Nanobody recognition of a transposon X-element protein

The target is the nucleic-acid-binding protein from transposon X-element of Eumeta variegata.

Target sequence: MGVAVDRMRKARGQKVVLSCSSVEDAKKIEERLKIRGADLKVAKPEMRLPTVIIRDVLRVNSDEDIVRSLRTQNRHLSEGLDWDKVRARVCYRRRARNDLECHPVLEVSPELYHRLIKAGFVYVGLQRRPVWDQSPLVQCSRCLGYGHGKRYCKEVSERCAHCGGEHTGITCRARKDGEPPKCVNCTKAGCEDTAHGAFSSECGVRAKWDDMARSKVAYC

Starting nanobody (VHH), numbered sequentially along the chain: QVQLVESGGGLVQAGDSLRLSCAASGRTFSLSYMGWFRQAPGKERERVASINLGDGSTDYADSVKGRFTISRDNAKRTLYLQMNTLKPEDTAVYYCAAVSRLLTYYWGQGTQVTVSS

Modelled complex:
Amino acid sequence: MGVAVDRMRKARGQKVVLSCSSVEDAKKIEERLKIRGADLKVAKPEMRLPTVIIRDVLRVNSDEDIVRSLRTQNRHLSEGLDWDKVRARVCYRRRARNDLECHPVLEVSPELYHRLIKAGFVYVGLQRRPVWDQSPLVQCSRCLGYGHGKRYCKEVSERCAHCGGEHTGITCRARKDGEPPKCVNCTKAGCEDTAHGAFSSECGVRAKWDDMARSKVAYC
Amino acid sequence: QVQLVESGGGLVQAGDSLRLSCAASGRTFSLSYMGWFRQAPGKERERVASINLGDGSTDYADSVKGRFTISRDNAKRTLYLQMNTLKPEDTAVYYCAAVSRLLTYYWGQGTQVTVSS
């Protein structure tokens, strides 16, 4: 009776998933299962894999071509890896400035992630291209908030990334008049520093949400 | 729509030089990149060198940097690979490749290069 279980769900393969309100409660449940000598295997849920982005890759390269290139044309990445256990998968592609190119985002195993970040580049097909870390943070393009995409946004109006007003950035009078930006998220949070765009890398609220999203990723 | 034909391969001794040619015909105005790949027996095909036909920039695999030079002659529609200081590990079938603005890869049939020690 000393540990609360918020929810119990049946899962595939004769497994049960227990949900707790805190890490401390989950630890207590784990300890109690061990003490009682239960004939049960206890495991934490797997964390998400880290992501990287490859910049300006020719779109002619299929997802399979890209993953094969990582293994076969990048000895500085592939030497010494156990490819039977390594994961690499193209999740989606961002639009590049050049219509013939795109920015593939890949989900990769932690060891491959660190090698990619350390190298900073990859060979893909005919190209040698930069590789950057890709944040798992989702920022809504409608309300500019975090934790959901546009498809699941509860707000009906688009928010301006410059001033936070209920209009598109193209029609922003404050931006045309040269007024400084005002981040809608930092304004809502009551922050002192709001003088930046809502997509700015300098945004403190964004940094906090980014940290939270990354805490659920297995970089190690 | 684009045909690539390689030539210039052969048997040479380590330390020798060799120049490969790739004649392109057809809708070559649509090409955006060209390059050379090679495949040694039992190995996957690997990129050797490439050239961006838009800005002329080139890139080389680390294993050939400083020894190989990629170039082209637009008037003759020909891509070249000058291979200097050849090593036995350069032995492979060399393929010319091109990518069109229509996002299609084109490949030649390959030319054999053998470097004896």

All structures and outcomes described here are computed predictions rather than measurements, and real binding may differ.

Trial 1. The replacement is serine 50 to leucine, in the binder's CDR2. The serine lies against the target's Leu126 and hydrogen-bonds to its backbone. Predicted binding is much weaker, so the starting design remains the template. The variant has no reliable placement on the target. Leucine cannot make the side-chain hydrogen bond, and its bulk probably crowds this close approach.

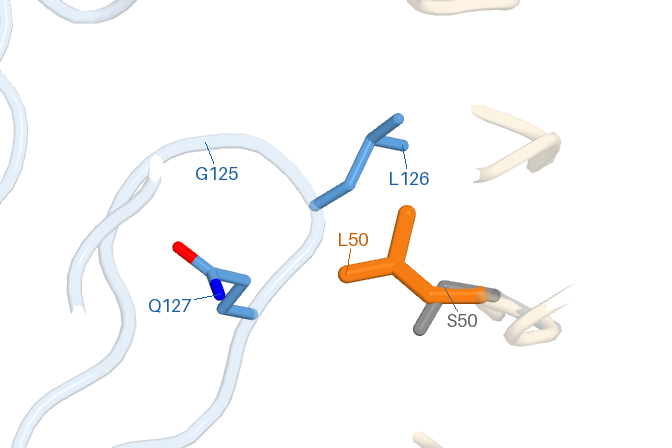
Serine 50 to leucine, overlaid on the template's pose, with the old side chain gray, the new one orange and target Gly125, Leu126 and Gln127 blue. The close-ups each come from a single predicted structure, whose polar contacts are dashed; some don't hold up in repeat predictions, and the text doesn't count them.

Trial 2. In CDR3, leucine 103 to tyrosine alters a residue that touches the target's Arg59, Val60 and Leu100. Predicted affinity is lower, and the leucine stays. The tyrosine's contacts are uncertain, but this largely aliphatic patch may accept a branched hydrocarbon more readily than a long, hydroxyl-tipped ring.

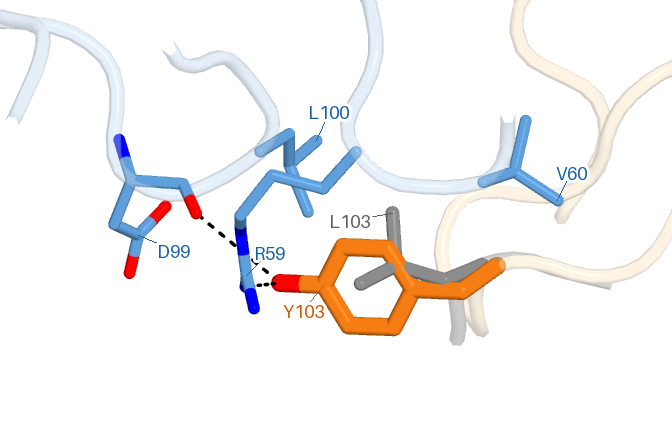
Leucine 103 to tyrosine, with target Arg59, Val60, Asp99 and Leu100.

Trial 3. Two CDR3 replacements come together: leucine 103 to phenylalanine and tyrosine 105 to glutamine. The leucine meets the target's Arg59, Val60 and Leu100, while the tyrosine spans its Val60 and Leu126. The pair gives much weaker predicted binding and is dropped. No dependable complex emerges. Crowding at 103 and loss of the aromatic surface at 105 are both plausible causes, and they cannot be separated here.

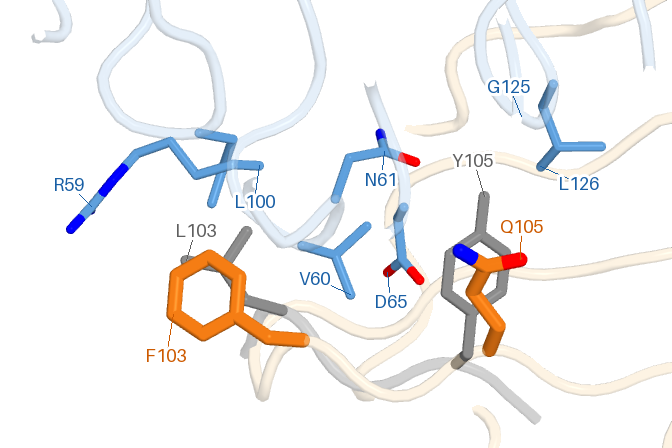
Leucine 103 to phenylalanine and tyrosine 105 to glutamine, with target Arg59, Val60, Asn61, Leu100 and Leu126.

Trial 4. Aspartate 59 to glutamate lengthens a CDR2 side chain that rests against the target's Arg128. Predicted affinity is essentially unchanged, and the template keeps aspartate. Glutamate retains that contact and reaches the target's Tyr123. Elsewhere, binder Glu44 meets target Arg68, and binder Arg47 hydrogen-bonds to target Gln73. Either acid presumably suits the neighboring positive charge, and the added contacts bring no evident benefit.

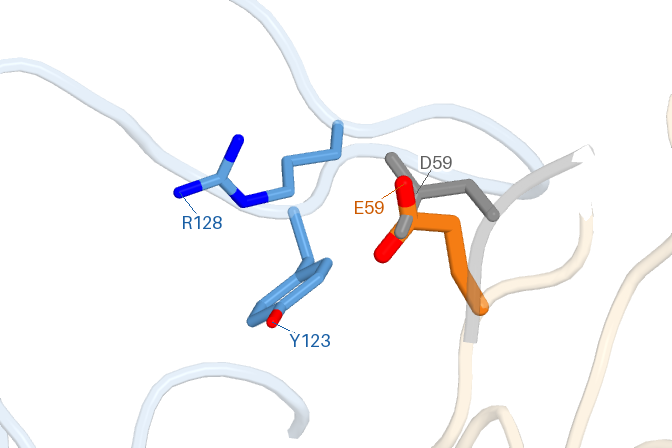
Aspartate 59 to glutamate, with target Tyr123 and Arg128.

Trial 5. Valine 99 to leucine accompanies tyrosine 105 to glutamine in CDR3. The valine contacts the target's Leu58 and Val60, and the tyrosine its Val60 and Leu126. Predicted affinity is far lower, leaving the template as it is. The variant's position on the target is unresolved. Glutamine 105 is shared with trial 3, which casts suspicion on the loss of the ring, although neither trial isolates it.

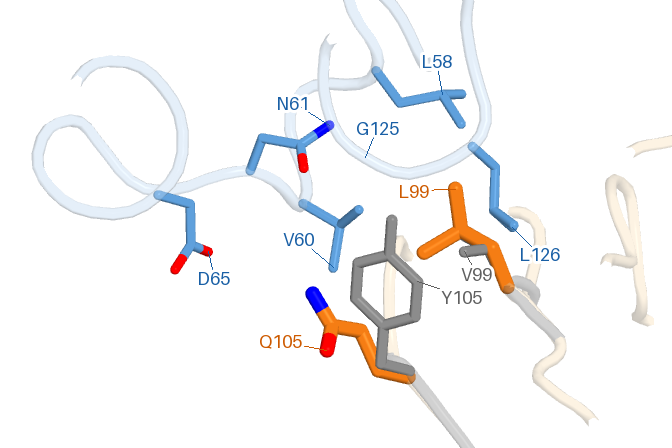
Valine 99 to leucine and tyrosine 105 to glutamine, overlaid on the template's pose near target Leu58, Val60, Asn61 and Leu126.

Trial 6. Serine 50 to phenylalanine changes the CDR2 residue that hydrogen-bonds to the backbone of the target's Leu126. The result is much weaker predicted binding, and serine is retained. New contacts cannot be assigned with confidence. Like leucine, phenylalanine removes the hydroxyl and adds volume, suggesting that hydrophobic surface is no substitute for a small polar group here.

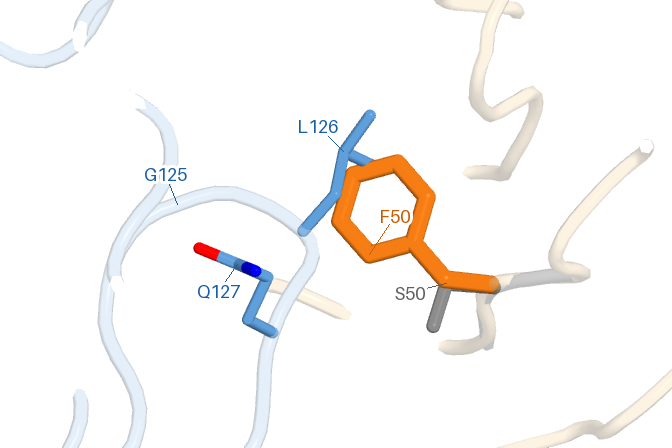
Serine 50 to phenylalanine, overlaid on the template's pose near target Gly125, Leu126 and Gln127.

Trial 7. Methionine 34 to glutamine in CDR1 is combined with serine 100 to glycine in CDR3. The methionine only grazes the target's Leu126, and the serine has no persistent target contact. Predicted affinity is higher, and both replacements enter the template. Neither new residue engages the target any further, and binder Arg47 loses its contact with target Leu126. The contacts do not explain the gain, though glycine might let CDR3 bend more favorably.

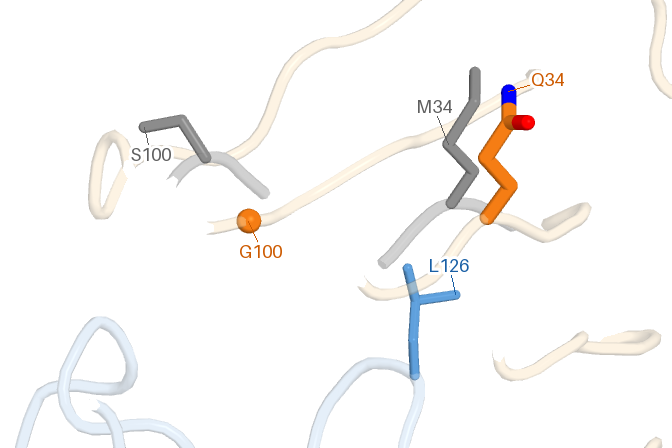
Methionine 34 to glutamine and serine 100 to glycine, with target Leu126.

Trial 8. Threonine 104 to tyrosine enlarges a CDR3 residue in marginal contact with the target's Val60. Predicted binding is weaker, so threonine stays. The ring likewise only brushes that valine, while binder Arg47 regains target Leu126. These contacts offer no clear cause; the branched threonine may help shape the loop between binder Leu103 and Tyr105.

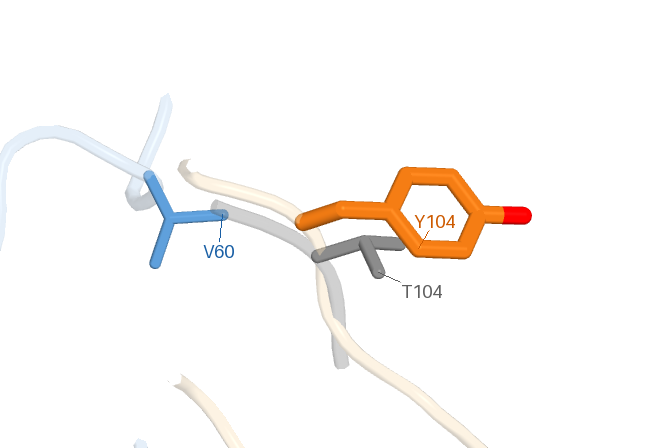
Threonine 104 to tyrosine, with target Val60.

Trial 9. Glycine 35 to tyrosine adds a side chain at the end of CDR1, where the binder lightly touches the target's Leu126. Predicted affinity is much lower, and the template keeps glycine. The bound arrangement is uncertain. A likely explanation is that the ring takes up room needed by the target's leucine.

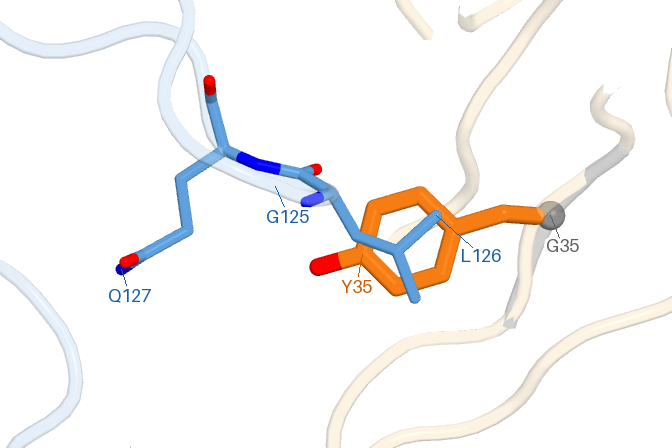
Glycine 35 to tyrosine, overlaid on the template's pose near target Gly125, Leu126 and Gln127.

Trial 10. The replacement is tyrosine 105 to methionine. In the current template, this CDR3 tyrosine lies against the target's Val60 and Leu126, and hydrogen-bonds to its Asn61 and the Leu126 backbone. With methionine, predicted binding is weaker, and the change is set aside. Both nonpolar contacts survive and binder Arg47 again reaches target Leu126, but the hydrogen bonds disappear. Together with the glutamine variants, this suggests that the site favors a ring and a polar tip in one residue.

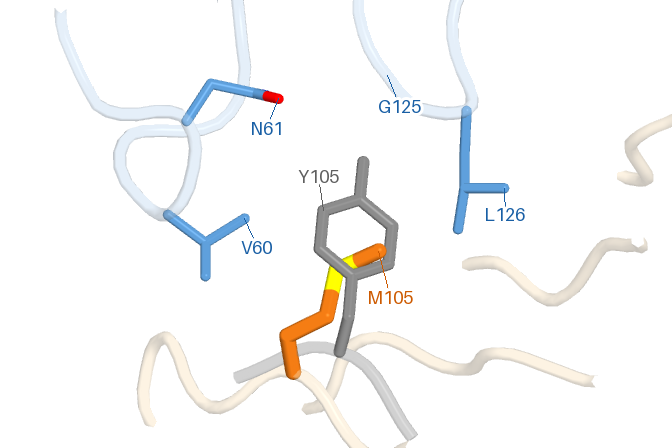
Tyrosine 105 to methionine, with target Val60, Asn61, Gly125 and Leu126.

Trial 11. Valine 99 to phenylalanine and leucine 103 to methionine alter CDR3 residues that now touch the target's Leu58 and Leu100, respectively. Predicted affinity is far lower, and neither is kept. The variant cannot be placed reliably. Phenylalanine may be too large, or flexible methionine may fit less snugly than leucine.

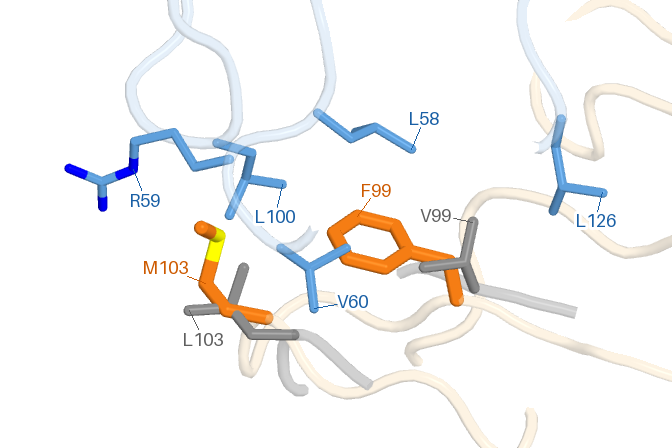
Valine 99 to phenylalanine and leucine 103 to methionine, with target Leu58, Arg59, Val60, Leu100 and Leu126.

Trial 12. Glutamine 34 to methionine restores the original CDR1 residue at a position that skims the target's Leu126. Predicted binding is about the same, so glutamine remains in the template. Methionine makes the same faint contact, and binder Val99 now also touches that leucine. Since position 34 accepts either residue, glycine 100 is the likelier source of the gain in trial 7.

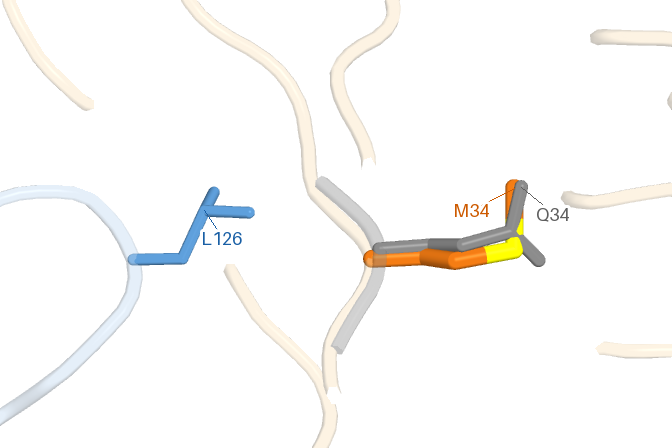
Glutamine 34 to methionine, with target Leu126.

Trial 13. Serine 50 to aspartate places a charge where the CDR2 hydroxyl bonds to the backbone of the target's Leu126. Much lower predicted affinity follows, and the template is unchanged. There is no trustworthy geometry to inspect, but burying a carboxylate beside a leucine is probably costly. Aliphatic, aromatic and acidic replacements all fare poorly here, pointing to a need for a small, neutral hydrogen-bonding group.

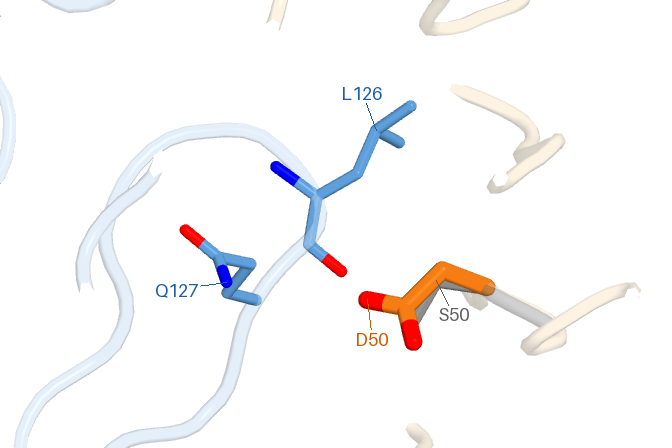
Serine 50 to aspartate, overlaid on the template's pose near target Leu126 and Gln127.

Trial 14. Serine 32 to tyrosine enlarges a CDR1 residue that has no consistent contact with the target. Predicted binding is stronger, and this variant becomes the template. The tyrosine lies against the target's Leu58 and Leu100 and hydrogen-bonds to its Asn98, while binder Arg47 recovers target Leu126. The gain plausibly comes from reach: the ring covers nonpolar surface beyond the serine's range and brings a hydroxyl toward a polar partner.

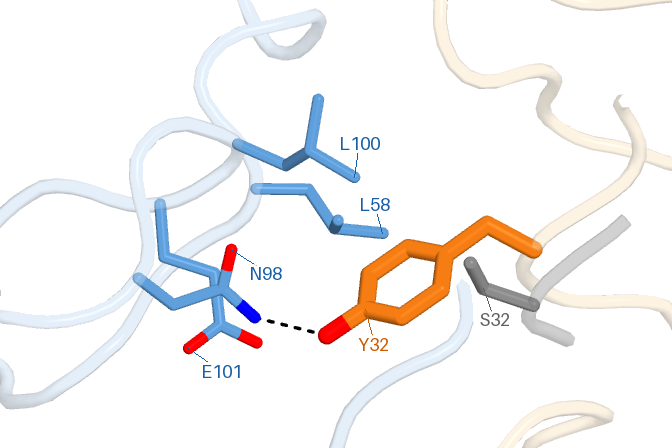
Serine 32 to tyrosine, with target Leu58, Asn98, Leu100 and Glu101.

Trial 15. Valine 99 to phenylalanine is paired with leucine 103 to tyrosine in CDR3. The valine touches the target's Leu58 and Val60, and the leucine its Arg59, Val60 and Leu100. Predicted binding is far weaker, so both aliphatic residues stay. No convincing bound structure results. Tyrosine 103 is unfavorable alone in trial 2, and a second ring on the same patch may add crowding, although phenylalanine 99 is not tested separately.

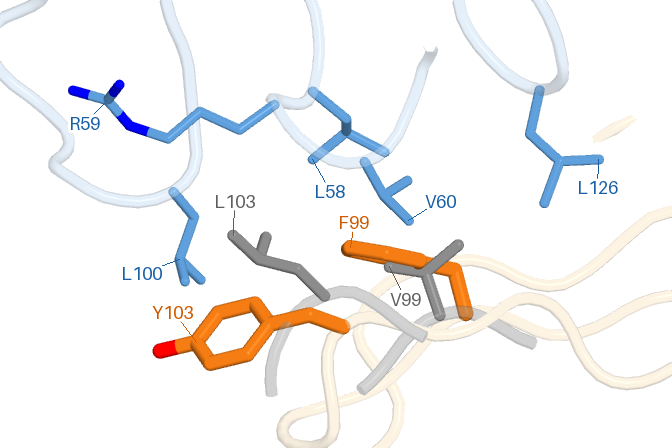
Valine 99 to phenylalanine and leucine 103 to tyrosine, with target Leu58, Arg59, Val60, Leu100 and Leu126.

Trial 16. Arginine 101 to isoleucine removes a charge from a CDR3 residue lying against the target's Leu100. Predicted affinity holds roughly steady, and the template retains arginine. Isoleucine makes the same contact, which suggests that arginine contributes through its hydrocarbon stem more than its charged tip.

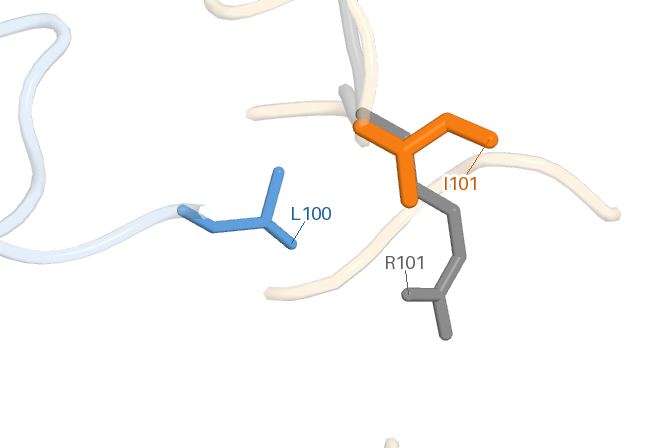
Arginine 101 to isoleucine, with target Leu100.

Trial 17. Leucine 102 to aspartate introduces a charge at a CDR3 position with no lasting target contact. Predicted affinity is higher, and the replacement joins the template. Aspartate also stays clear of the target, so direct contacts do not account for the result. It may suit an exposed loop position better than leucine does, or favor a useful turn.

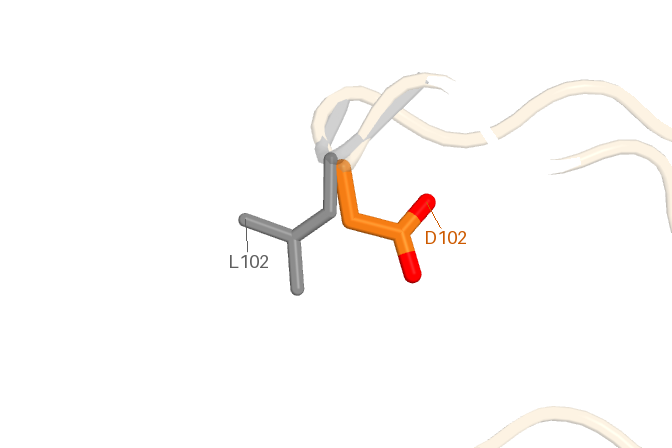
Leucine 102 to aspartate, with no target residue near enough to be drawn.

The best design is the template after trial 17. It carries serine 32 to tyrosine, methionine 34 to glutamine, serine 100 to glycine and leucine 102 to aspartate. Its predicted binding is much stronger than that of the starting nanobody, and its interface is modelled with moderate confidence.

Final sequence: QVQLVESGGGLVQAGDSLRLSCAASGRTFSLYYQGWFRQAPGKERERVASINLGDGSTDYADSVKGRFTISRDNAKRTLYLQMNTLKPEDTAVYYCAAVGRDLTYYWGQGTQVTVSS

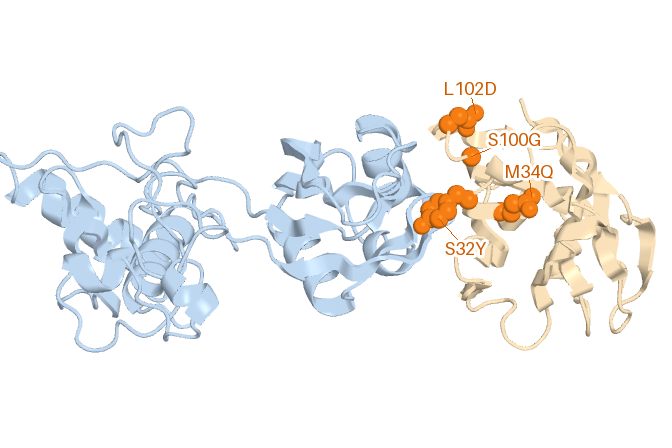
The whole final complex, with the target pale blue, the binder pale orange and side chains that differ from the start as orange spheres.

The predictions favor a binder that surrounds the target's Leu126 while leaving it room. Binder Tyr33, Phe37, Arg47, Ser50 and Tyr105 gather around this residue, and the last three hydrogen-bond to its backbone. Among the residues tried, position 50 is best served by a small hydroxyl, position 35 by glycine and position 105 by tyrosine. Positions 33, 37 and 47 remain untested.

On the nonpolar patch formed by the target's Leu58, Val60 and Leu100, the predictions favor the binder's compact, branched Val99 and Leu103, with Tyr32 extending the cover and reaching target Asn98. Binder position 59 accepts either acid beside target Arg128, and position 101 accepts arginine or isoleucine. Glycine 100 and aspartate 102 appear to help the binder indirectly. The changes to avoid are bulk or charge at 50, a large ring at 35, tyrosine at 103 or 104, and loss of the tyrosine at 105. Enlarging position 99 also looks unfavorable, though that evidence comes only from paired replacements.